Designing a minibinder against a Gordonia HNH endonuclease

This site asks one small protein to satisfy several kinds of chemistry. It offers strand backbone that can take hydrogen-bonding partners, greasy side chains that favor cover from water, and acidic and basic groups close together. A binder has to bury the nonpolar parts without stranding the polar ones.

The target is an HNH endonuclease from Gordonia, possibly just one domain of it: MLGEHSTPITAPDDGNGNGNGNGNGNGHPRPSGLIVVTNRGPAPPADPTGHGGHQHPPPGAWTYAPSARLRNQILHSDHTCRYPLCSRPSHECELDHLVKFDHADPSAGGWTVALNLIPLCTPDHHRKHQALWTPTMHTDRTITWHNPTTGQDITTHPR

The starting binder has 63 residues, forming a short strand and two helices: GHYTVENKEDARRIYNKLKKNYDALVERSLNGDDSPATLAKIAQYEIILVYLLQEYFPEEYNQ

Here is the predicted structure of the unmutated complex.
Amino acid sequence: MLGEHSTPITAPDDGNGNGNGNGNGNGHPRPSGLIVVTNRGPAPPADPTGHGGHQHPPPGAWTYAPSARLRNQILHSDHTCRYPLCSRPSHECELDHLVKFDHADPSAGGWTVALNLIPLCTPDHHRKHQALWTPTMHTDRTITWHNPTTGQDITTHPR
Amino acid sequence: GHYTVENKEDARRIYNKLKKNYDALVERSLNGDDSPATLAKIAQYEIILVYLLQEYFPEEYNQ
């Protein structure tokens, strides 16, 4: 029925030699990956304006730099960089506005609010701006990342 | 490198190996080794690693 016995993979570690077969010795299964926890699907997408669903700006929403309180709130929700496959600790990350902040008219751009901010390490911040993976935030801080070149999707959850 | 994935156990071993190489490369890029060639290599790892998660570990597809 399923006649497939193998899948070839070519990775960019050619000639790099660091592919020992040791496998790190850590045979323990990692905590669960993506679990589709839905009778109904994921939470709805966050407000596409980047206002976080606020009709009136909360304190600091029109200031580019997040307050220490807002930063701590996000780092408590997101313990790692939210870019696909990244495990860099979020305390080492910058907070990135998903909808761009408008320095000339902050009310008109993305606001400095929790549902418009994610932690990204510097290389992943760069890759996000190159549009290698494009994010959609959801009201539960689930993020669906889409790679427009390959059509691949990956979902990350707050941890 | 050229790998052949025959089952879920192979996929886990190969994923872990490639993820380790990917994480090391990302770490180097954070320490200044962030040329366009390095960033392109990182993106190639991402494509492969996401493929392995989707094909062999859909229930563990969370970062």

All structures and binding effects here are computed estimates, and none has been tested by experiment. Each step mutates the best design so far, called the baseline, and is compared with it. Mutations always refer to the binder.

Step 1. Glu46→Trp with Tyr61→Phe gives a far poorer predicted binder. Glu46, on the second helix, lies against target Leu85, hydrogen-bonds to Trp133 and forms a salt bridge with Arg127, despite nearby Asp124. Tyr61, in the binder's tail, hydrogen-bonds to the backbone of target Asp153 and Ile154. The variant gives up a carboxylate and a hydroxyl together and cannot be placed reliably, so the blame cannot be divided.

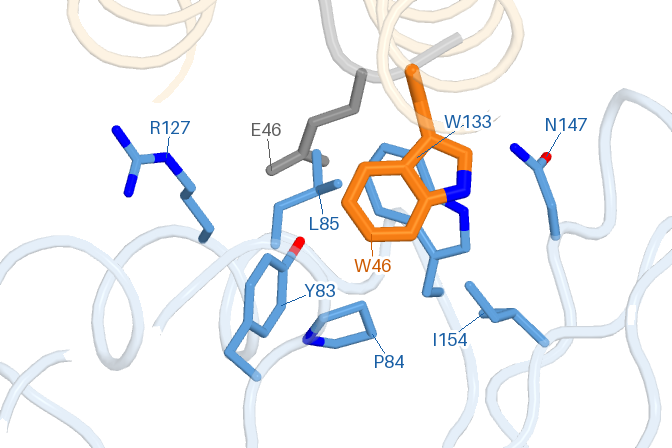
Glu46→Trp near target Leu85, Arg127 and Trp133, with the old side chain gray, the new one orange and target residues blue. The close-ups each come from a single predicted structure, whose polar contacts are dashed; the text counts only contacts that most of the models share.

Step 2. Ile47→Thr with Tyr61→Phe underperforms in silico. On the second helix, Thr47 keeps isoleucine's contact with target Thr150 and its backbone hydrogen bond to Gln152. Phe61 still touches target Ile154 but loses tyrosine's hydrogen bonds. The binder also moves, and its Lys19 lets go of the target's Leu85 backbone. Those lost bonds may matter, though neither mutation is isolated.

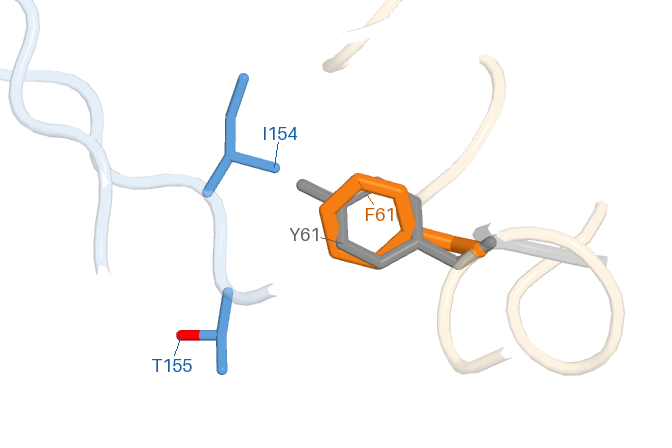
Tyr61→Phe near target Ile154 and Thr155, with the old binder laid onto the new pose.

Step 3. For Gly1→Trp with Glu6→Tyr, the predicted effect is negative. Gly1 begins the binder's strand, making backbone hydrogen bonds to target Ala11, Asp13 and Asp14, while Glu6 only grazes the target. Neither aromatic replacement finds a lasting partner, and binder Tyr3 loses target Asp13 as the binder repositions. Added bulk may unsettle the strand's tip.

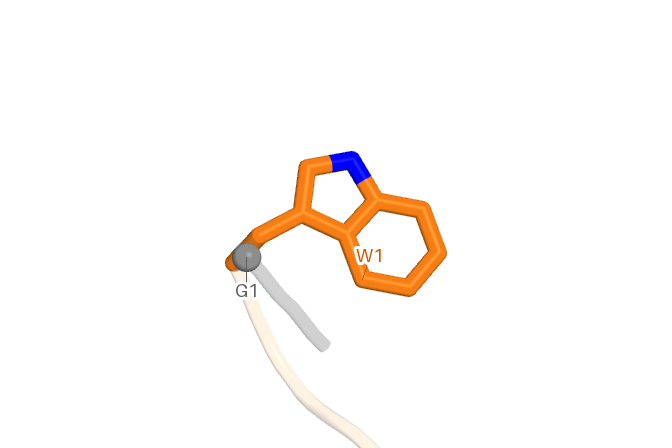
Gly1→Trp, with the old binder laid onto the new pose and no target residue close enough to draw.

Step 4. Glu46→Arg with Leu49→Val underperforms by a wide margin in silico. Both original residues touch target Leu85, and the variant has no dependable binding mode. Arginine could be repelled by target Arg127, and the shorter valine could cover Leu85 less well.

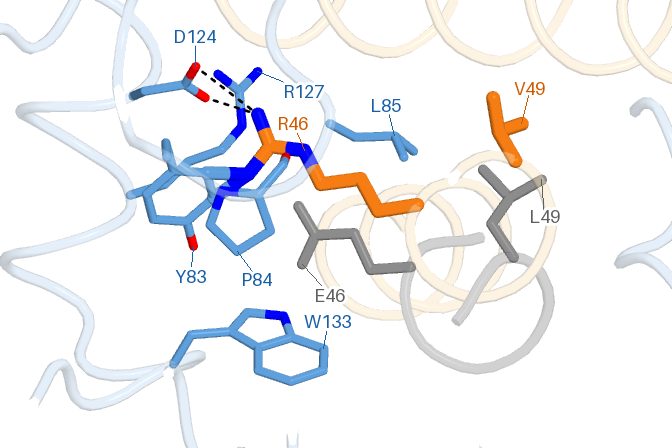
Glu46→Arg and Leu49→Val near target Leu85, Asp124, Arg127 and Trp133.

Step 5. Glu46→Ala alone makes a much poorer predicted binder, again without a credible placement. Alanine adds no bulk or charge, so crowding and repulsion are not needed to explain a loss here. The glutamate itself seems valuable, probably because it reaches past target Leu85 to polar partners such as Trp133.

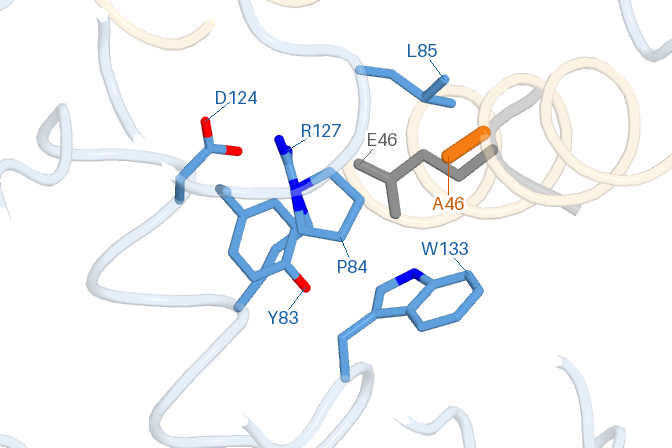
Glu46→Ala near target Leu85, Arg127 and Trp133, with the variant laid onto the earlier design's pose.

Step 6. Val26→Lys with Leu30→Trp outperforms the starting design in silico. On the first helix, Val26 scarcely reached the target, whereas Lys26 forms a salt bridge with target Asp124, although it also approaches Arg127. Trp30 keeps leucine's contacts with target Arg88 and Pro123 and adds Cys121, and the binder settles slightly differently. The new charge pair and the broader ring could both contribute. Both mutations enter the baseline.

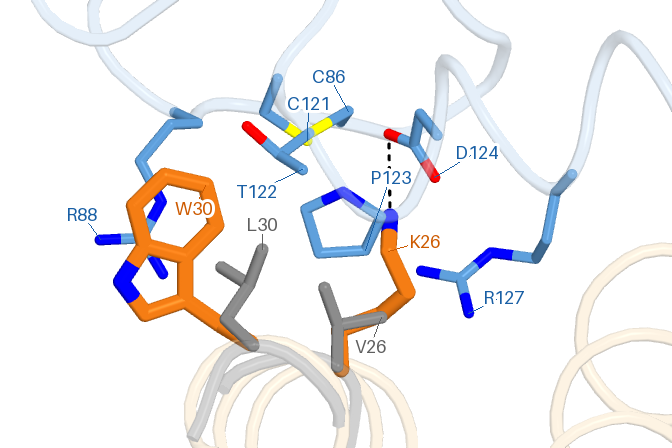
Leu30→Trp and Val26→Lys near target Arg88, Cys121, Pro123, Asp124 and Arg127.

Step 7. The predicted effect of Leu52→Arg with Gln63→Ile is strongly negative. Arg52, on the second helix, preserves leucine's contact with target Ile9 and adds a hydrogen bond to the Pro8 backbone. The last residue has little contact before or after. However, the binder is displaced: Trp30 leaves target Arg88 and Cys121, and Ile47 leaves target Thr150. A local gain apparently fails to pay for losses elsewhere.

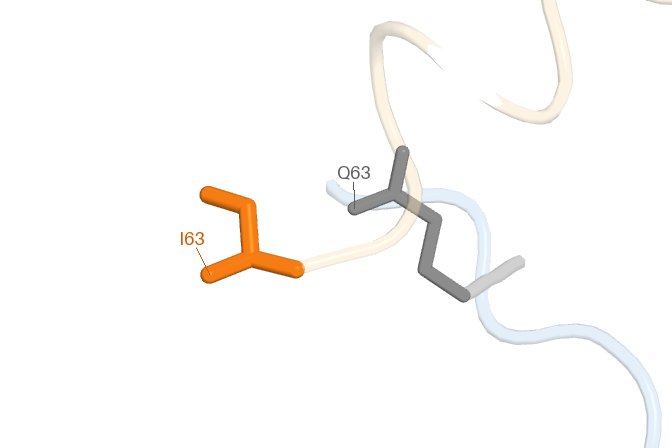
Gln63→Ile, with the old binder laid onto the new pose and no target residue within drawing range.

Step 8. Glu46→Gln with Ile47→Val is a poorer predicted binder. Gln46 still touches target Leu85 and hydrogen-bonds to Trp133, but no longer nestles against that ring. Val47 retains isoleucine's contacts and adds target His28, while binder Tyr61 loses target Asp153 in the altered pose. A neutral amide may be an incomplete substitute for glutamate, though the pairing leaves this uncertain.

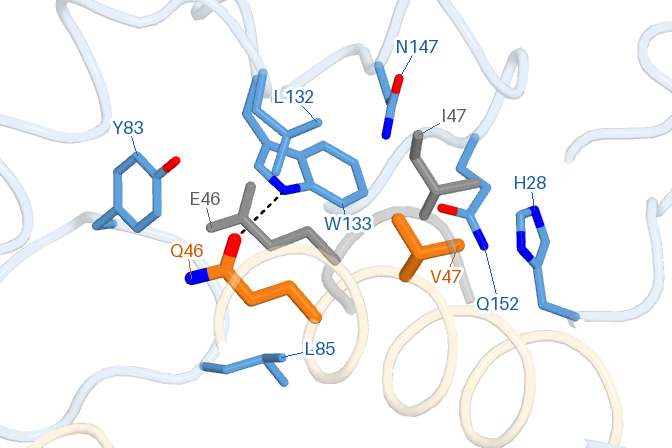
Glu46→Gln and Ile47→Val near target His28, Leu85, Trp133 and Gln152.

Step 9. Tyr22→Asp underperforms heavily in silico. Tyr22, on the first helix, rests against target Leu85, while aspartate holds no consistent contact. A short, charged side chain is probably a poor cover for a leucine, and a new salt bridge from binder Glu60 to target Arg30 does not compensate.

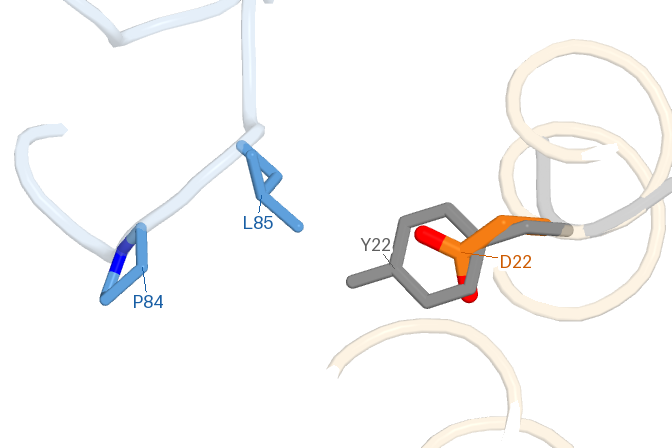
Tyr22→Asp near target Pro84 and Leu85.

Step 10. Val50→Gln has a large negative predicted effect. Val50, on the second helix, fits against target Trp133, Gln152 and Ile154. With glutamine, no trustworthy complex emerges, which suggests that this largely nonpolar patch suits a compact hydrocarbon better than a longer, polar amide.

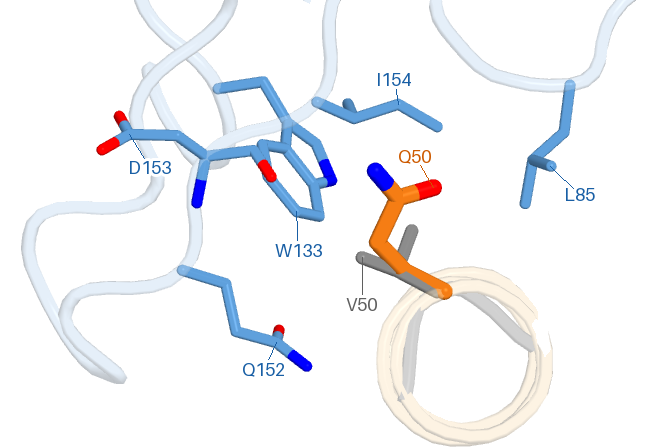
Val50→Gln near target Trp133, Gln152 and Ile154, with the variant laid onto the earlier design's pose.

Step 11. Gln54→Asn is a better predicted binder. Gln54, late in the second helix, hydrogen-bonded to the target's Asp153 backbone in the starting design but has no stable partner in the baseline. Asparagine restores that bond, although binder Tyr61 stops touching the same residue. One methylene shorter, it probably presents its amide at a better distance, and Asn54 is carried forward.

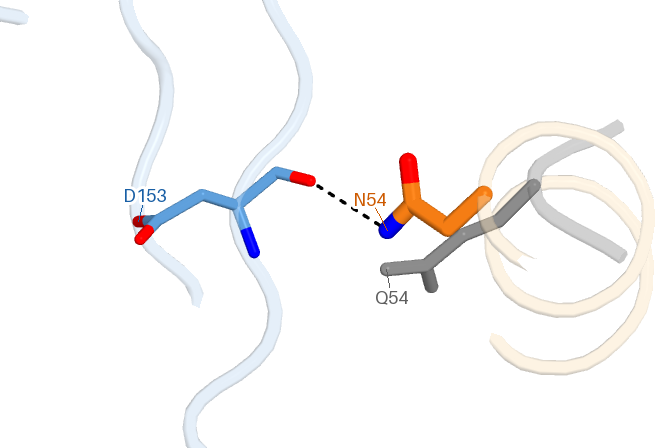
Gln54→Asn beside target Asp153.

Step 12. Tyr3→Glu with Glu60→Val leaves predicted binding about the same. Position 3 pairs with target Ile9 through backbone atoms, which glutamate supplies as well as tyrosine. In the tail, Val60 meets target Leu34 and Ile35 where glutamate only brushed Val36. The extra contact brings no net gain, and the baseline stands.

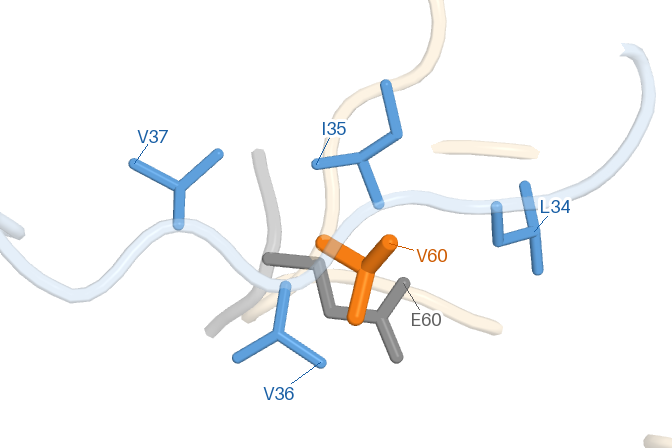
Glu60→Val near target Leu34, Ile35, Val36 and Val37.

Step 13. Thr4→Asn with Glu60→Ala is roughly neutral in silico, and neither is kept. Before and after, position 4 only skims target Ser6, Thr7 and Pro8, and position 60 stays loosely near target Val36. Such marginal contacts presumably leave little to win or lose.

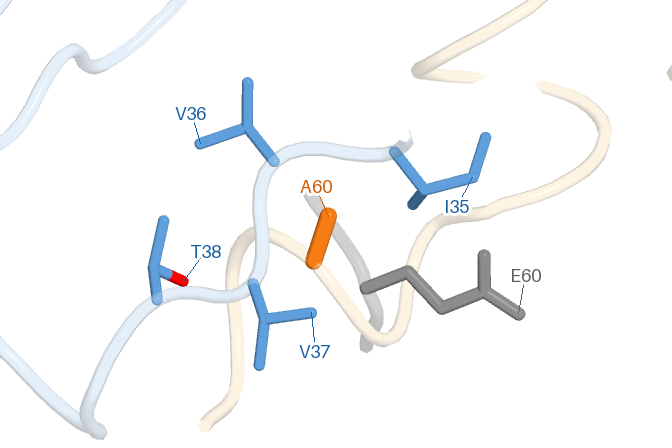
Glu60→Ala near target Ile35, Val36, Val37 and Thr38.

Step 14. Leu18→Val with Glu46→His yields a far poorer predicted binder. Leu18, on the first helix, touches target Ala11, and Glu46 in this baseline engages target Leu85, Trp133 and Arg127. The variant cannot be positioned with confidence. This fits the earlier losses at position 46, though shortening Leu18 may contribute.

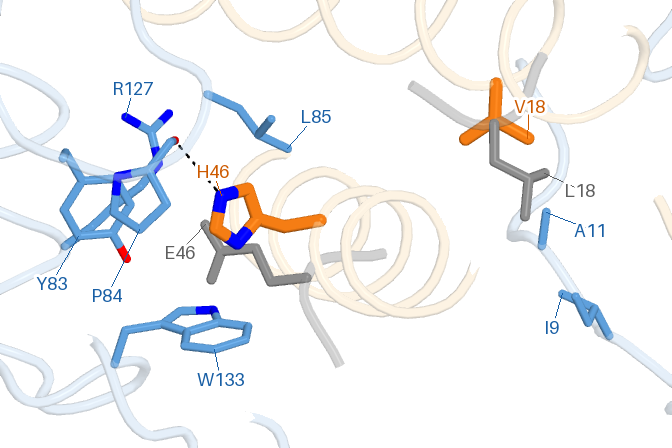
Glu46→His and Leu18→Val near target Ala11, Leu85, Arg127 and Trp133.

Step 15. With Ser29→Glu and Ile47→Val, the predicted effect is positive. Ser29, on the first helix, hardly reached target Pro123; glutamate lies against it and forms a salt bridge with Arg127, which binder Glu46 relinquishes. Val47 keeps isoleucine's contacts, and binder Gln63 gains a backbone hydrogen bond to target Arg159. Glu29 is the likelier contributor but is not tested alone. Both mutations join the baseline, and valine's presence here casts more suspicion on Gln46 in step 8.

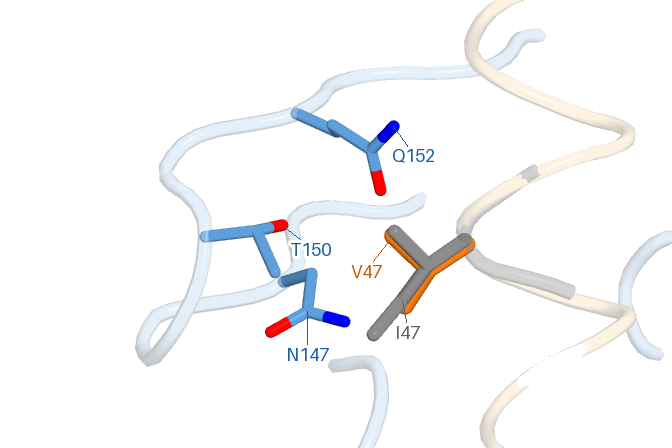
Ile47→Val near target Asn147, Thr150 and Gln152.

Step 16. Leu39→Gln with Tyr61→Gln makes little difference in silico, so the baseline is unchanged. Position 39, on the second helix, stays at the fringe of target Arg127. Tyr61 by now pairs its backbone with target Ile35 and touches Val37 and His157, whereas glutamine makes only glancing contacts. Binder Asn21 gains target Asp14, but the contacts do not clearly explain why the loss is tolerated.

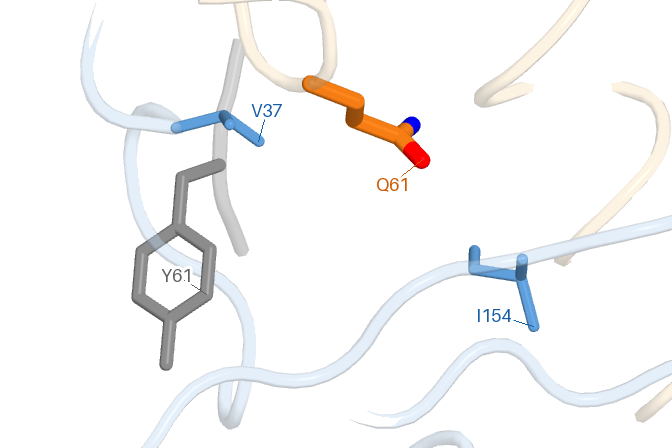
Tyr61→Gln near target Val37 and Ile154, with the old binder laid onto the new pose.

Step 17. Glu6→Met with Trp30→Tyr underperforms in silico. Met6 loses glutamate's faint contact with the target, and the smaller ring of Tyr30 keeps target Arg88 and Pro123 but misses Glu92. As the binder shifts, its Gly1 and His2 lose hydrogen bonds to target Ala11 and Thr10. Either mutation could be responsible.

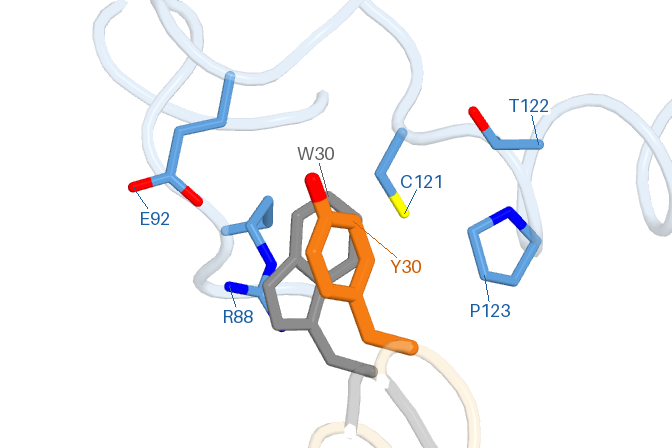
Trp30→Tyr near target Arg88, Glu92 and Pro123.

Step 18. Asn54→Met is a poorer predicted binder. Methionine leans on target Gln152 but gives up the hydrogen bond to the Asp153 backbone. Together with step 11, this suggests that the position rewards a well-placed polar group more than extra nonpolar surface.

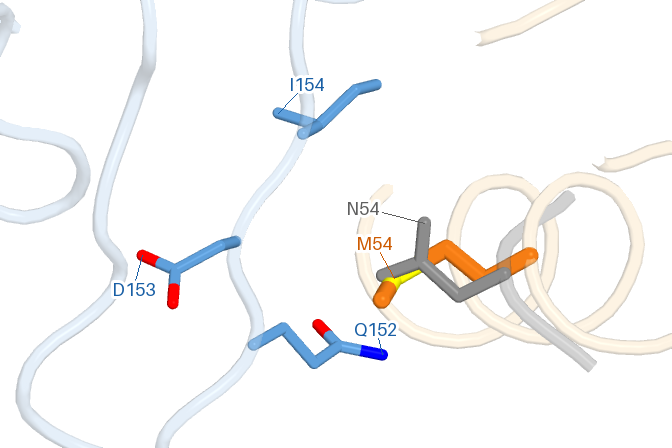
Asn54→Met near target Gln152, Asp153 and Ile154.

Step 19. Glu6→Asp has essentially no predicted effect and is not retained. Just beyond the binder's strand, aspartate turns a fleeting contact into a hydrogen bond with target Ser6, while binder Gln63 loses its bond to target Arg159. These peripheral changes may cancel or simply count for little.

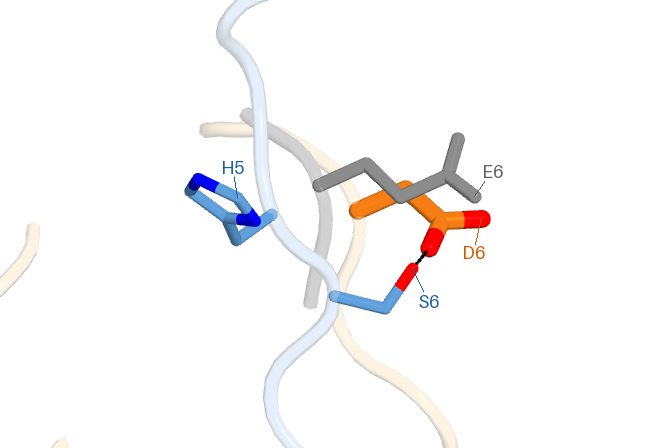
Glu6→Asp near target His5 and Ser6.

The best design overall comes from step 15 and is a far better predicted binder than the start, with a confidently modeled interface. It carries Val26→Lys, Ser29→Glu, Leu30→Trp, Ile47→Val and Gln54→Asn.

Its sequence is: GHYTVENKEDARRIYNKLKKNYDALKEREWNGDDSPATLAKIAQYEVILVYLLNEYFPEEYNQ

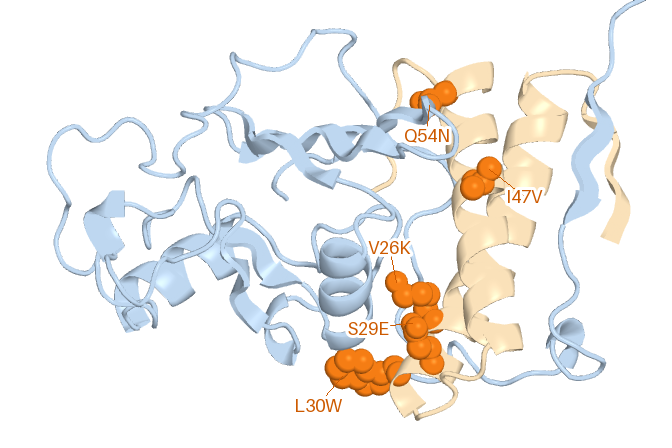
The final complex, with the target pale blue, the binder pale orange and side chains that differ from the start as orange spheres.

What does this target want? The predictions favor a center built on binder Tyr22 covering target Leu85, a compact nonpolar Val50 against target Trp133 and Ile154, and Glu46 hydrogen-bonding to target Trp133. Every variant that replaces Glu46 fares worse, even though its salt bridge is absent from the final model. Around this center, they favor a short amide at binder position 54 for the target's Asp153 backbone. On the first helix, the favored set is Lys26 facing target Asp124, Glu29 facing target Arg127 and a broad Trp30 over target Arg88 and Pro123, although each arrived as part of a pair.

The models also favor preserving the binder strand's backbone pairing with target Thr7, Ile9 and Ala11, while side chains at binder positions 3, 4, 39 and 60 appear more forgiving. They argue against removing Glu46, placing small charged residues at 22 or polar amides at 50, and accepting a new local contact when it comes with the loss of established ones elsewhere.